Tuning a nanobody against an AMP-binding protein

The target is an AMP-binding protein from Gammaproteobacteria, and the sequence used here may be just one domain of it.

Target sequence: MVTANRLPLEVFFEREKRHPQRRYLVQPIGGGRVEELSWGEVGDQARRAAAWLRSLDLPAGSRIAIISKNCAHWIVTDLAIWMAGHVSVPLYPNLTAESARQVLEHSESAVVFVGKLDDWPAMAPGVPEGIPTVALAL

Starting nanobody: QVQLVESGGGLVQAGGSLRLSCAASGSISDSYVMGWYRQAPGKQRDFLAVIFDERLPLYADSVKGRFTISRDNAKNTAYLQMNSLKVEDTAVYYCAAIHADVPSTTYWGQGTQVTVSS

A model of the two together, with the target as the first chain:
């Protein structure tokens, strides 16, 4: 019998358990160099970030925004948000400050993770005052 | 139960540096996420930084590049190195220990005053 729906977090846990030492994510870091993360390393990073997210005592299903180009740390952050029982709200990395504000206000996002962006200073004024803004790890 | 005591605060001129310490009464292990927060008068407590083990810190965007969090589990101590201080950094600084287990529990220190003069 084919399972019709599997949550991304369930798929992640299955793969992590099966192949913890296998390379999962490769992040270019400039100069032709890459950072490699195994399934286990991604899981460990995500669980630790999830512990921090839980410490904020946000209601279950709170919205947590991510503003970043695609990168390994985006995937780790999504996993952490899901592990903490929350909802990931991805924003396009090239939004204007005004557009970013509209998305953040409409979603009622409680935290903003900021990652790899070409012009974060131009977008930053769009983040509503009082929302924690957290830089993604390298 | 973990009891936390911050130290290293004081008066410093803008552009200066301070190093805060957070001594724990009990053993802090990799089960604890250590963090630093601050609160200026009349404002909400602001997140500054957390560190899970000796790697993988997270920083508030506003302090990334100026502040560095570290921990030494053998000494039961977490640290916050603060460089390029601004008048806006004036606040009471709090250490936190966040137990990673569910349900999560956060222990707070009593705080240490940092005053940055222009």
């Amino acid at each position: 019998m084919v399972t019709a729906n599997r949550l991304p977090l369930e798929v992640f846990f299955e793969r992590e358990k099966r192949h913890p030492q296998r390379r999962y994510l490769v992040q270019p870091i400039g100069g032709g160099r890459v950072e490699e993360l195994s399934w286990g390393e991604v899981g460990d990073q995500a669980r630790r970030a999830a512990a921090w997210l839980r410490s904020l005592d946000l209601p279950a299903g709170s919205r947590i925004a991510i503003i970043s180009k695609n990168c390994a740390h985006w995937i780790v952050t999504d996993l952490a948000i899901w592990m903490a029982g929350h909802v990931s709200v991805p924003l396009y990395p090239n939004l204007t400050a005004e557009s970013a504000r509209q998305v953040l206000e409409h979603s009622e996002s409680a935290v903003v993770f900021v990652g790899k962006l070409d012009d974060w200073p131009a977008m930053a004024p769009g983040v509503p005052e009082g929302i924690p803004t957290v830089a993604l790890a390298l | 139960q973990v009891q936390l005591v911050e130290s290293g605060g004081g008066l410093v001129q803008a552009g200066g540096s301070l190093r805060l310490s957070c001594a724990a009464s009990g053993s802090i292990s990799d089960s604890y996420v250590m963090g630093w927060y601050r609160q200026a008068p009349g404002k909400q407590r602001d997140f500054l930084a957390v560190i899970f083990d000796e790697r993988l810190p997270l920083y508030a965007d506003s302090v990334k590049g100026r502040f560095t969090i570290s921990r030494d589990n053998a000494k039961n101590t977490a640290y916050l190195q603060m460089n390029s201080l601004k008048v806006e950094d004036t606040a009471v600084y709090y250490c936190a220990a966040i137990h990673a287990d569910v349900p999560s529990t956060t222990y707070w220190g009593q705080g240490t005053q940092v005053t940055v003069s222009s």

The site combines a helical face, including the target's Q45, R48, A49 and W52, with a strand running from T133 to L136. Numbering is sequential along each chain and follows no antibody scheme. All structures and binding effects here are predictions, not measurements.

Each step mutates the nanobody and compares the result with the baseline, the best design so far.

We begin with A100→V in CDR3, where the predicted verdict against the starting design is better binding. Valine keeps alanine's backbone hydrogen bond to the target's R54 and adds packing against R48. The binder's I98 also picks up the target's A51, while its D53 loses a salt bridge to R48. Arginine has a long hydrocarbon stem, and covering it may be worth more than that charge pair. This becomes the baseline.

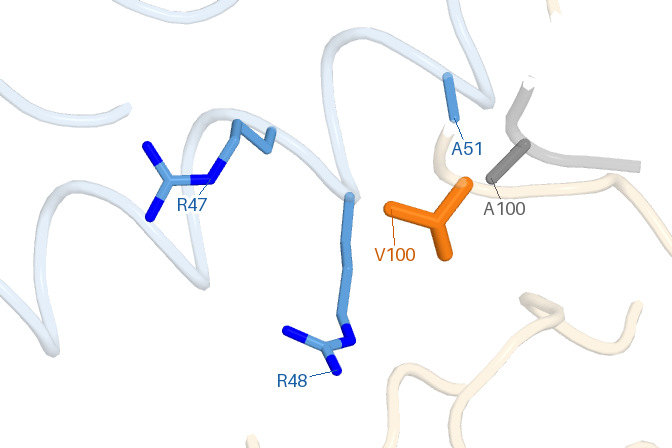
A100→V near the target's R47, R48 and A51, with the old side chain in gray, the new one in orange and target residues in blue. The close-ups each come from a single predicted structure, whose polar contacts are dashed; the discussion ignores those that don't recur across predictions.

L58→I, placed in the baseline's CDR2, shifts predicted binding unfavorably. Both isomers rest on the target's V134 and L136, so the contacts don't explain the loss. Perhaps a branch right next to the backbone fits this strand less well. Leucine stays.

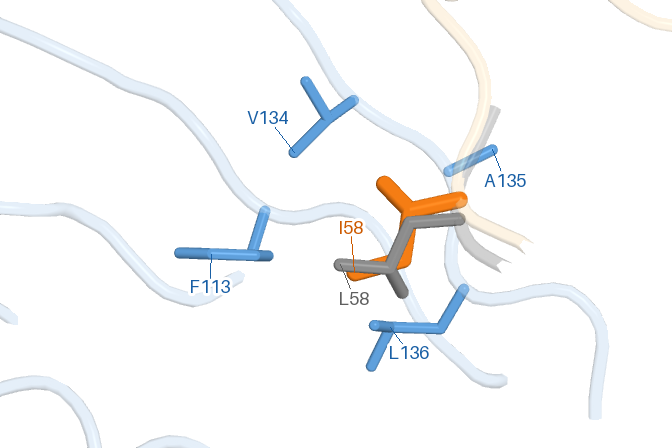
L58→I beside the target's F113, V134, A135 and L136.

The nanobody carrying V50→I, also in CDR2, underperforms the baseline in predicted binding. Either residue lies against the target's W52. The extra carbon finds no new partner and may crowd a space that valine already fills, so valine is kept.

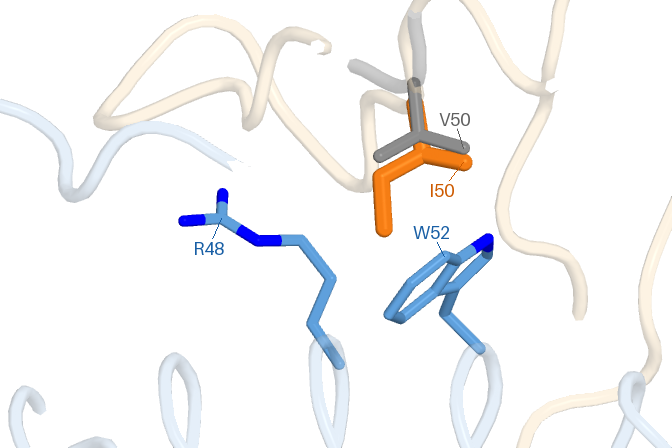
V50→I with the target's R48 and W52.

For F52→H in CDR2, the prediction is far worse than the baseline. Phenylalanine covers the target's R48 and A49, whereas histidine holds only R48, and the binder's L58 now touches the target's W52. A polar ring is probably a poor partner for an alanine methyl and an arginine stem. The mutation is dropped.

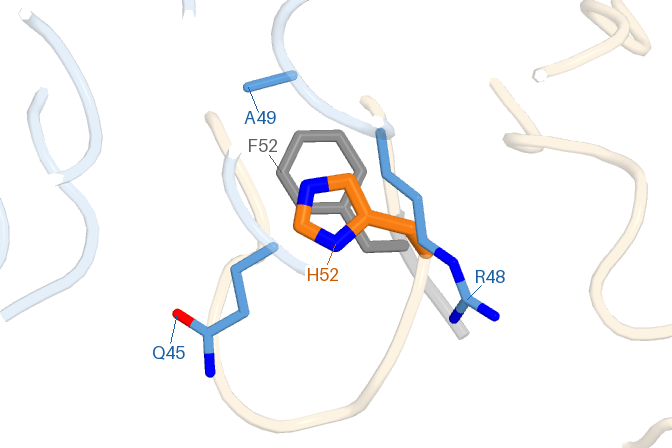
F52→H near the target's Q45, R48 and A49.

Making L56→F and Y59→V together in CDR2 moves predicted binding in a favorable direction. Position 56 still sits on the target's Q45, and position 59 keeps its backbone-to-backbone hydrogen bond with A135. The gains are in neighboring binder residues: D53 hydrogen-bonds to Q45, P57 meets A137, and L58 reaches the target's W52. The loop may be settling more snugly, though neither mutation can be credited alone. Both join the baseline.

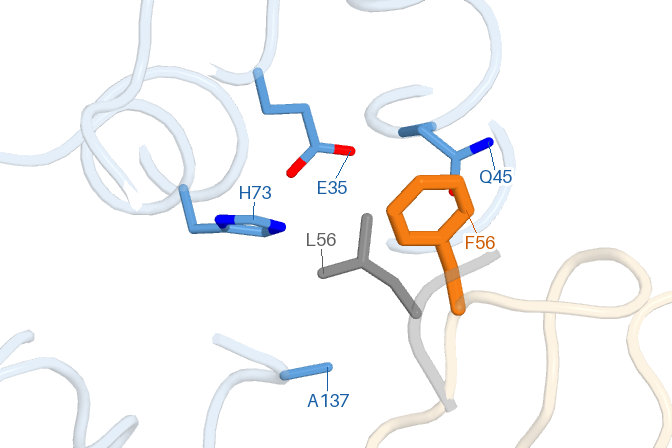
L56→F among the target's E35, Q45, H73 and A137.

A variant with D30→Q in CDR1 and L58→M in CDR2 roughly matches the baseline's computed binding. Position 30 gives up a backbone hydrogen bond to the target's R48 and now only grazes it. Methionine retains the target's W52 and V134 and trades L136 for F113, while the binder's F56 gains H73. A flexible, greasy chain seems acceptable at 58, although the two effects could be canceling. Neither is adopted.

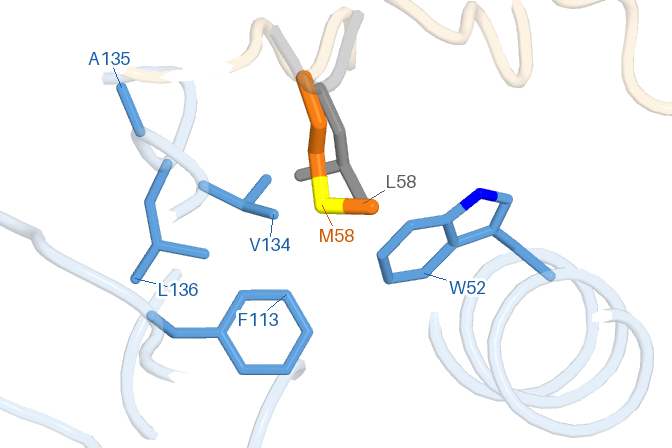
L58→M with the target's W52, F113, V134 and L136.

Next is F52→L in CDR2, and the predicted result is better than the baseline. Leucine covers the target's R48 and A49 as phenylalanine does, though a backbone hydrogen bond to R48 disappears. Meanwhile the binder's D30 forms a salt bridge with R48, and F56 reaches the target's H73. This spot appears to need nonpolar surface more than a ring, and the smaller side chain may let its neighbors move in. L52 is carried forward.

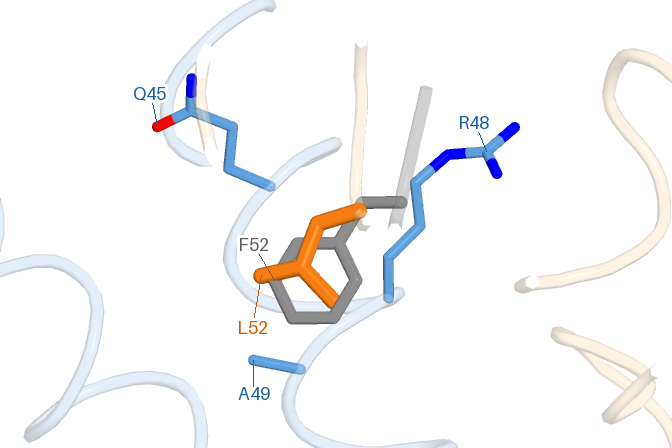
F52→L beside the target's Q45, R48 and A49.

Putting S29→L and D30→L into CDR1 leaves predicted binding about where it was. Position 29 goes from brushing the target's R48 to having no stable partner. Position 30 loses its salt bridge to R48 but keeps the backbone hydrogen bond, which needs no particular side chain. The charge pair looks dispensable, at least in this combination. The baseline is unchanged.

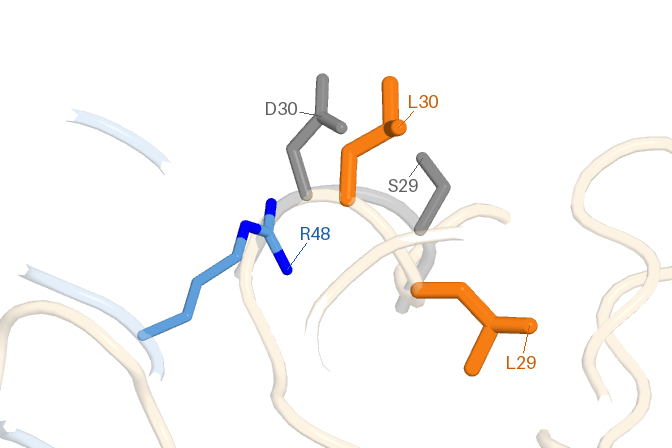
S29→L and D30→L near the target's R48.

With V33→G in CDR1, the nanobody is predicted to bind less well than the baseline. Valine leans on the target's R48, and glycine has no side chain to replace it. The binder's F56 gains A49, but the D30 salt bridge, the D53 hydrogen bond to Q45 and the I98 contact with A51 all go. These losses span the CDRs, suggesting that valine helps brace the loops around the helix. It stays.

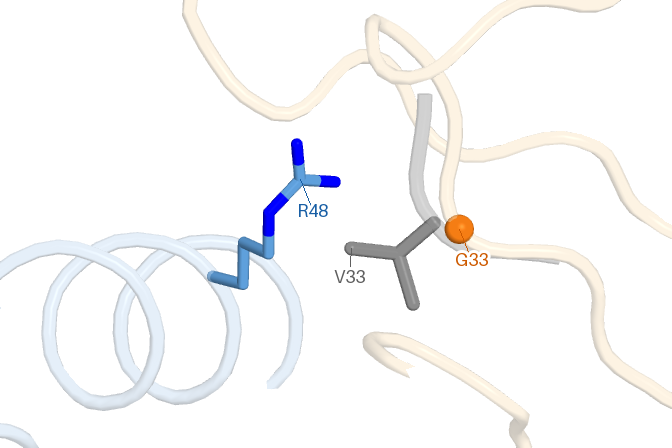
V33→G next to the target's R48.

For S31→D in CDR1, the computed comparison with the baseline is about even. Serine only skims the target's R48, and aspartate makes no lasting contact. An acid near an arginine evidently doesn't guarantee a salt bridge, and the mutation is not kept.

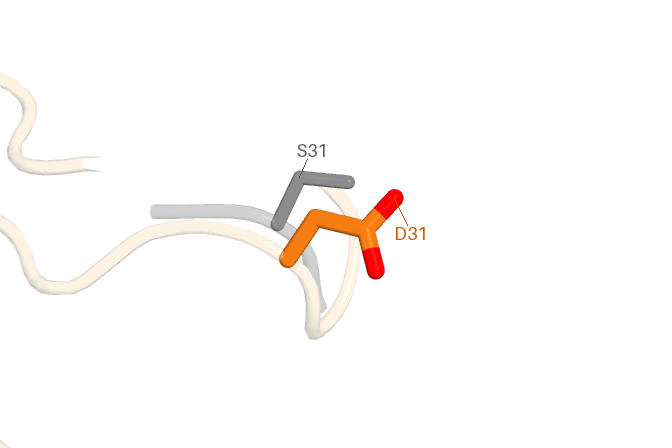
S31→D, with no target residue close enough to draw.

Introducing V59→W in CDR2 weakens predicted binding. The backbone hydrogen bond to the target's A135 survives, but the large ring finds no partner, and the binder's D30 loses its salt bridge to R48. The contacts don't clearly explain this, since that bridge seemed expendable earlier. Bulk may simply be unhelpful at a position that binds through its backbone. Valine remains.

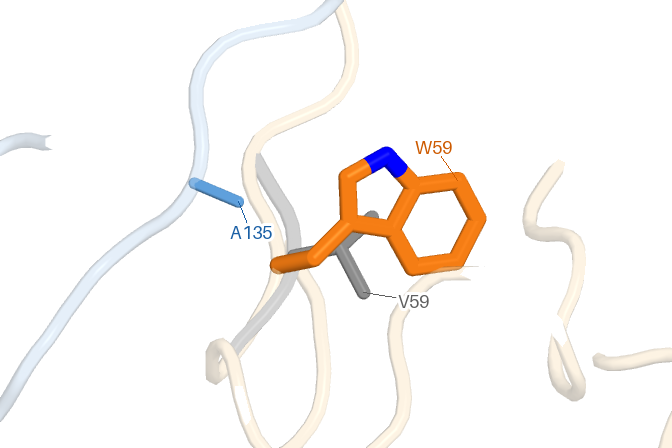
V59→W beside the target's A135.

The design carrying T105→L in CDR3 is expected to bind about as well as the baseline. Neither side chain settles against the target, so the added hydrophobic surface presumably has nothing there to cover. Threonine stays.

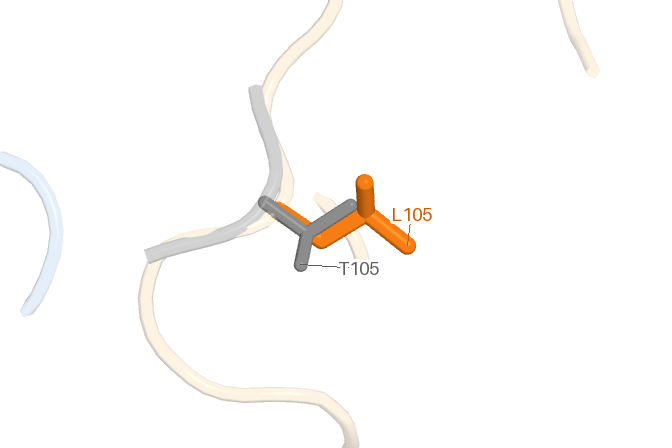
T105→L, with no target residue within drawing range.

For L52→Y together with F56→Q, both in CDR2, the predicted outcome is far worse than the baseline. Beforehand, leucine covers the target's R48 and A49, and phenylalanine covers Q45 and H73. The variant has no reliable docked arrangement, so its contacts can't be read. Adding polarity at both packing positions is a plausible cause, but the blame can't be divided. Both mutations are discarded.

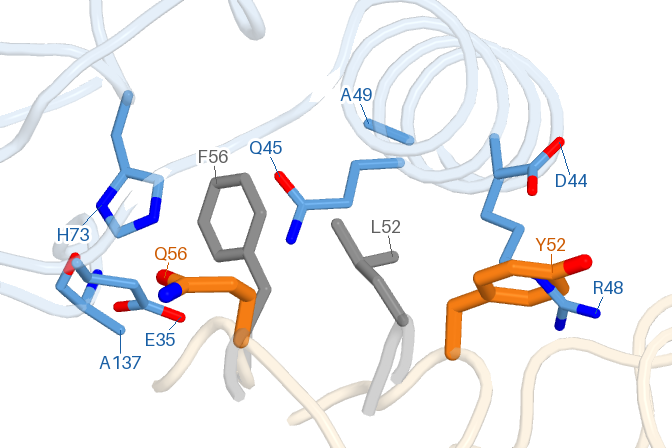
L52→Y and F56→Q, with the variant laid onto the earlier design's pose near the target's Q45, R48, A49 and H73.

L58→P, made in the baseline's CDR2, sharply reduces predicted binding. Leucine nestles against the target's F113, V134 and L136, while proline only brushes V134 and A135. The binder's F56 also loses Q45, P57 loses A137, and V100 loses R48. Proline is short and constrains the backbone, so it probably both vacates the hydrophobic patch and distorts the segment that pairs with the target's strand. Leucine is retained.

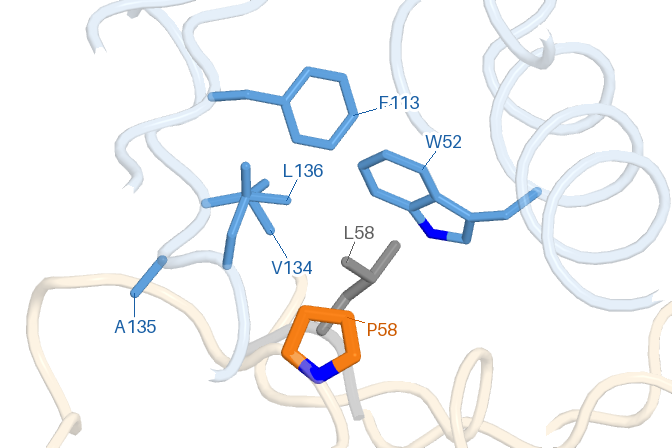
L58→P with the target's F113, V134, A135 and L136.

A nanobody with F56→Y in CDR2 comes out level with the baseline in predicted binding. Tyrosine keeps the target's Q45 and H73 and adds A137, while the binder's D30 loses its salt bridge to R48. The shared ring probably does the work, with the hydroxyl merely tolerated. F56 stays.

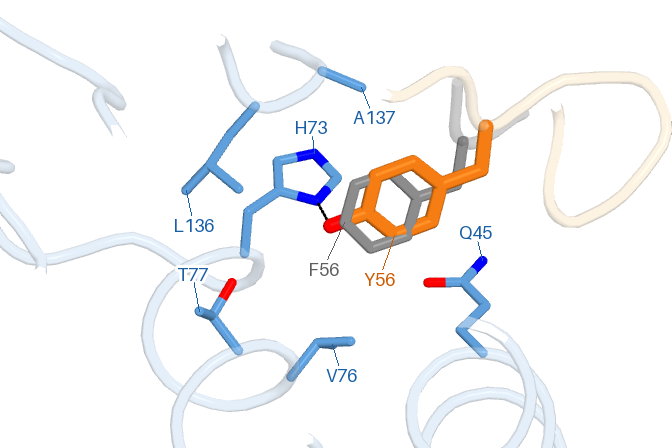
F56→Y near the target's Q45, H73 and A137.

The prediction for S31→A in CDR1 is essentially a tie with the baseline. Serine's glancing contact with the target's R48 fades, and the binder's F56 picks up L136. As with aspartate, the side chain here seems to matter little, and serine is left in place.

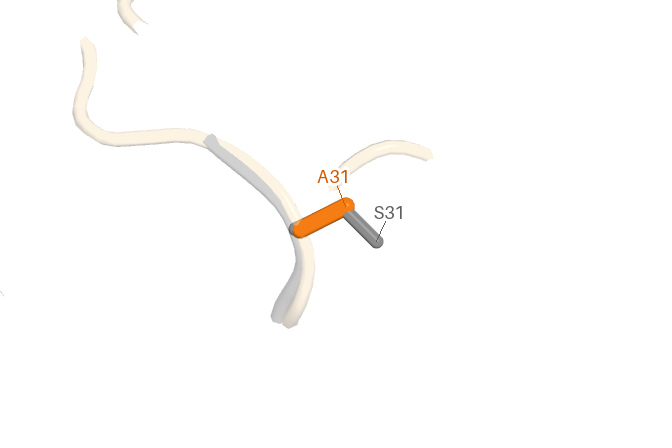
S31→A, with no target residue near enough to appear.

Swapping in R55→K in CDR2 has little effect on modelled binding. Arginine lies against the target's E35 and forms salt bridges with E35 and E41. Lysine keeps the packing but loses the bridges, and the binder's F56 gains L136. These charge pairs may be worth little because water competes for them. The baseline keeps arginine.

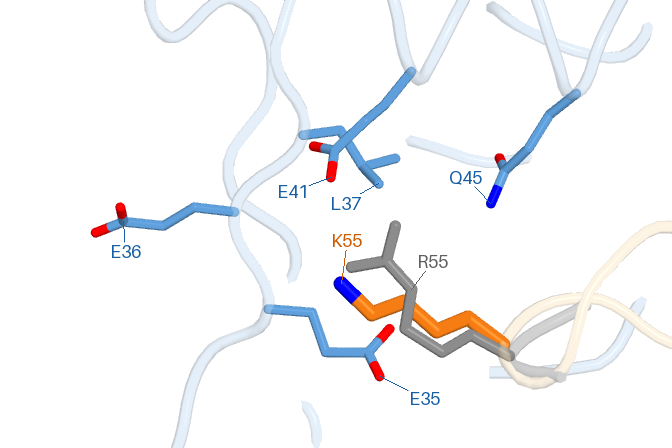
R55→K beside the target's E35, L37 and E41.

Carrying both D53→P and F56→Y in CDR2, the nanobody about equals the baseline's predicted binding. Proline replaces a hydrogen bond to the target's Q45 with packing against it. Tyrosine holds Q45 and H73 and extends to E35, L37 and A137, while the binder's P57 loses A137. Since F56→Y alone is also neutral, proline appears tolerable at 53. Neither mutation is carried forward.

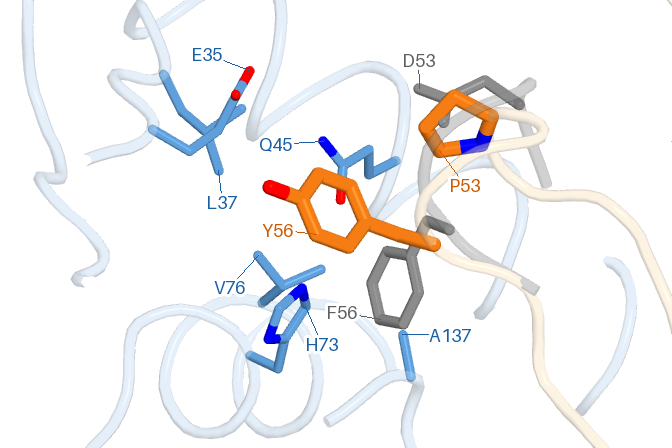
D53→P and F56→Y among the target's E35, L37, Q45, H73 and A137.

The best design overall combines F52→L, L56→F, Y59→V and A100→V. It is predicted to bind far better than the starting nanobody, with a confidently modelled interface.

Final nanobody: QVQLVESGGGLVQAGGSLRLSCAASGSISDSYVMGWYRQAPGKQRDFLAVILDERFPLVADSVKGRFTISRDNAKNTAYLQMNSLKVEDTAVYYCAAIHVDVPSTTYWGQGTQVTVSS

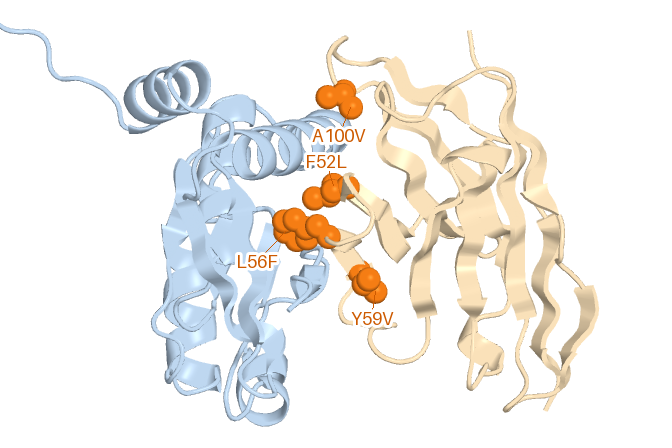
The final complex, with the target in pale blue, the nanobody in pale orange and side chains that differ from the start as orange spheres.

So what does this target want? On the helix, the predictions favor compact nonpolar side chains: valine at binder positions 33 and 100 against R48, leucine at 52 over R48 and A49, and valine at 50 against the target's W52. At 56, phenylalanine and tyrosine serve about equally against Q45 and H73.

Along the strand, they favor leucine at binder position 58 for the F113, V134 and L136 patch, with methionine a possible alternative. Position 59 bonds to A135 through its backbone and does better with valine than tryptophan. The binder's F47, D61 and I98 also contact the target in both the starting and final models, but are never varied.

The predictions argue against histidine at 52, the pairing of tyrosine at 52 with glutamine at 56, glycine at 33, isoleucine at 50 or 58, and especially proline at 58. They are largely indifferent to the mutations tried at 29, 30, 31, 53, 55 and 105. On this surface, they favor well-fitted nonpolar packing over any particular salt bridge.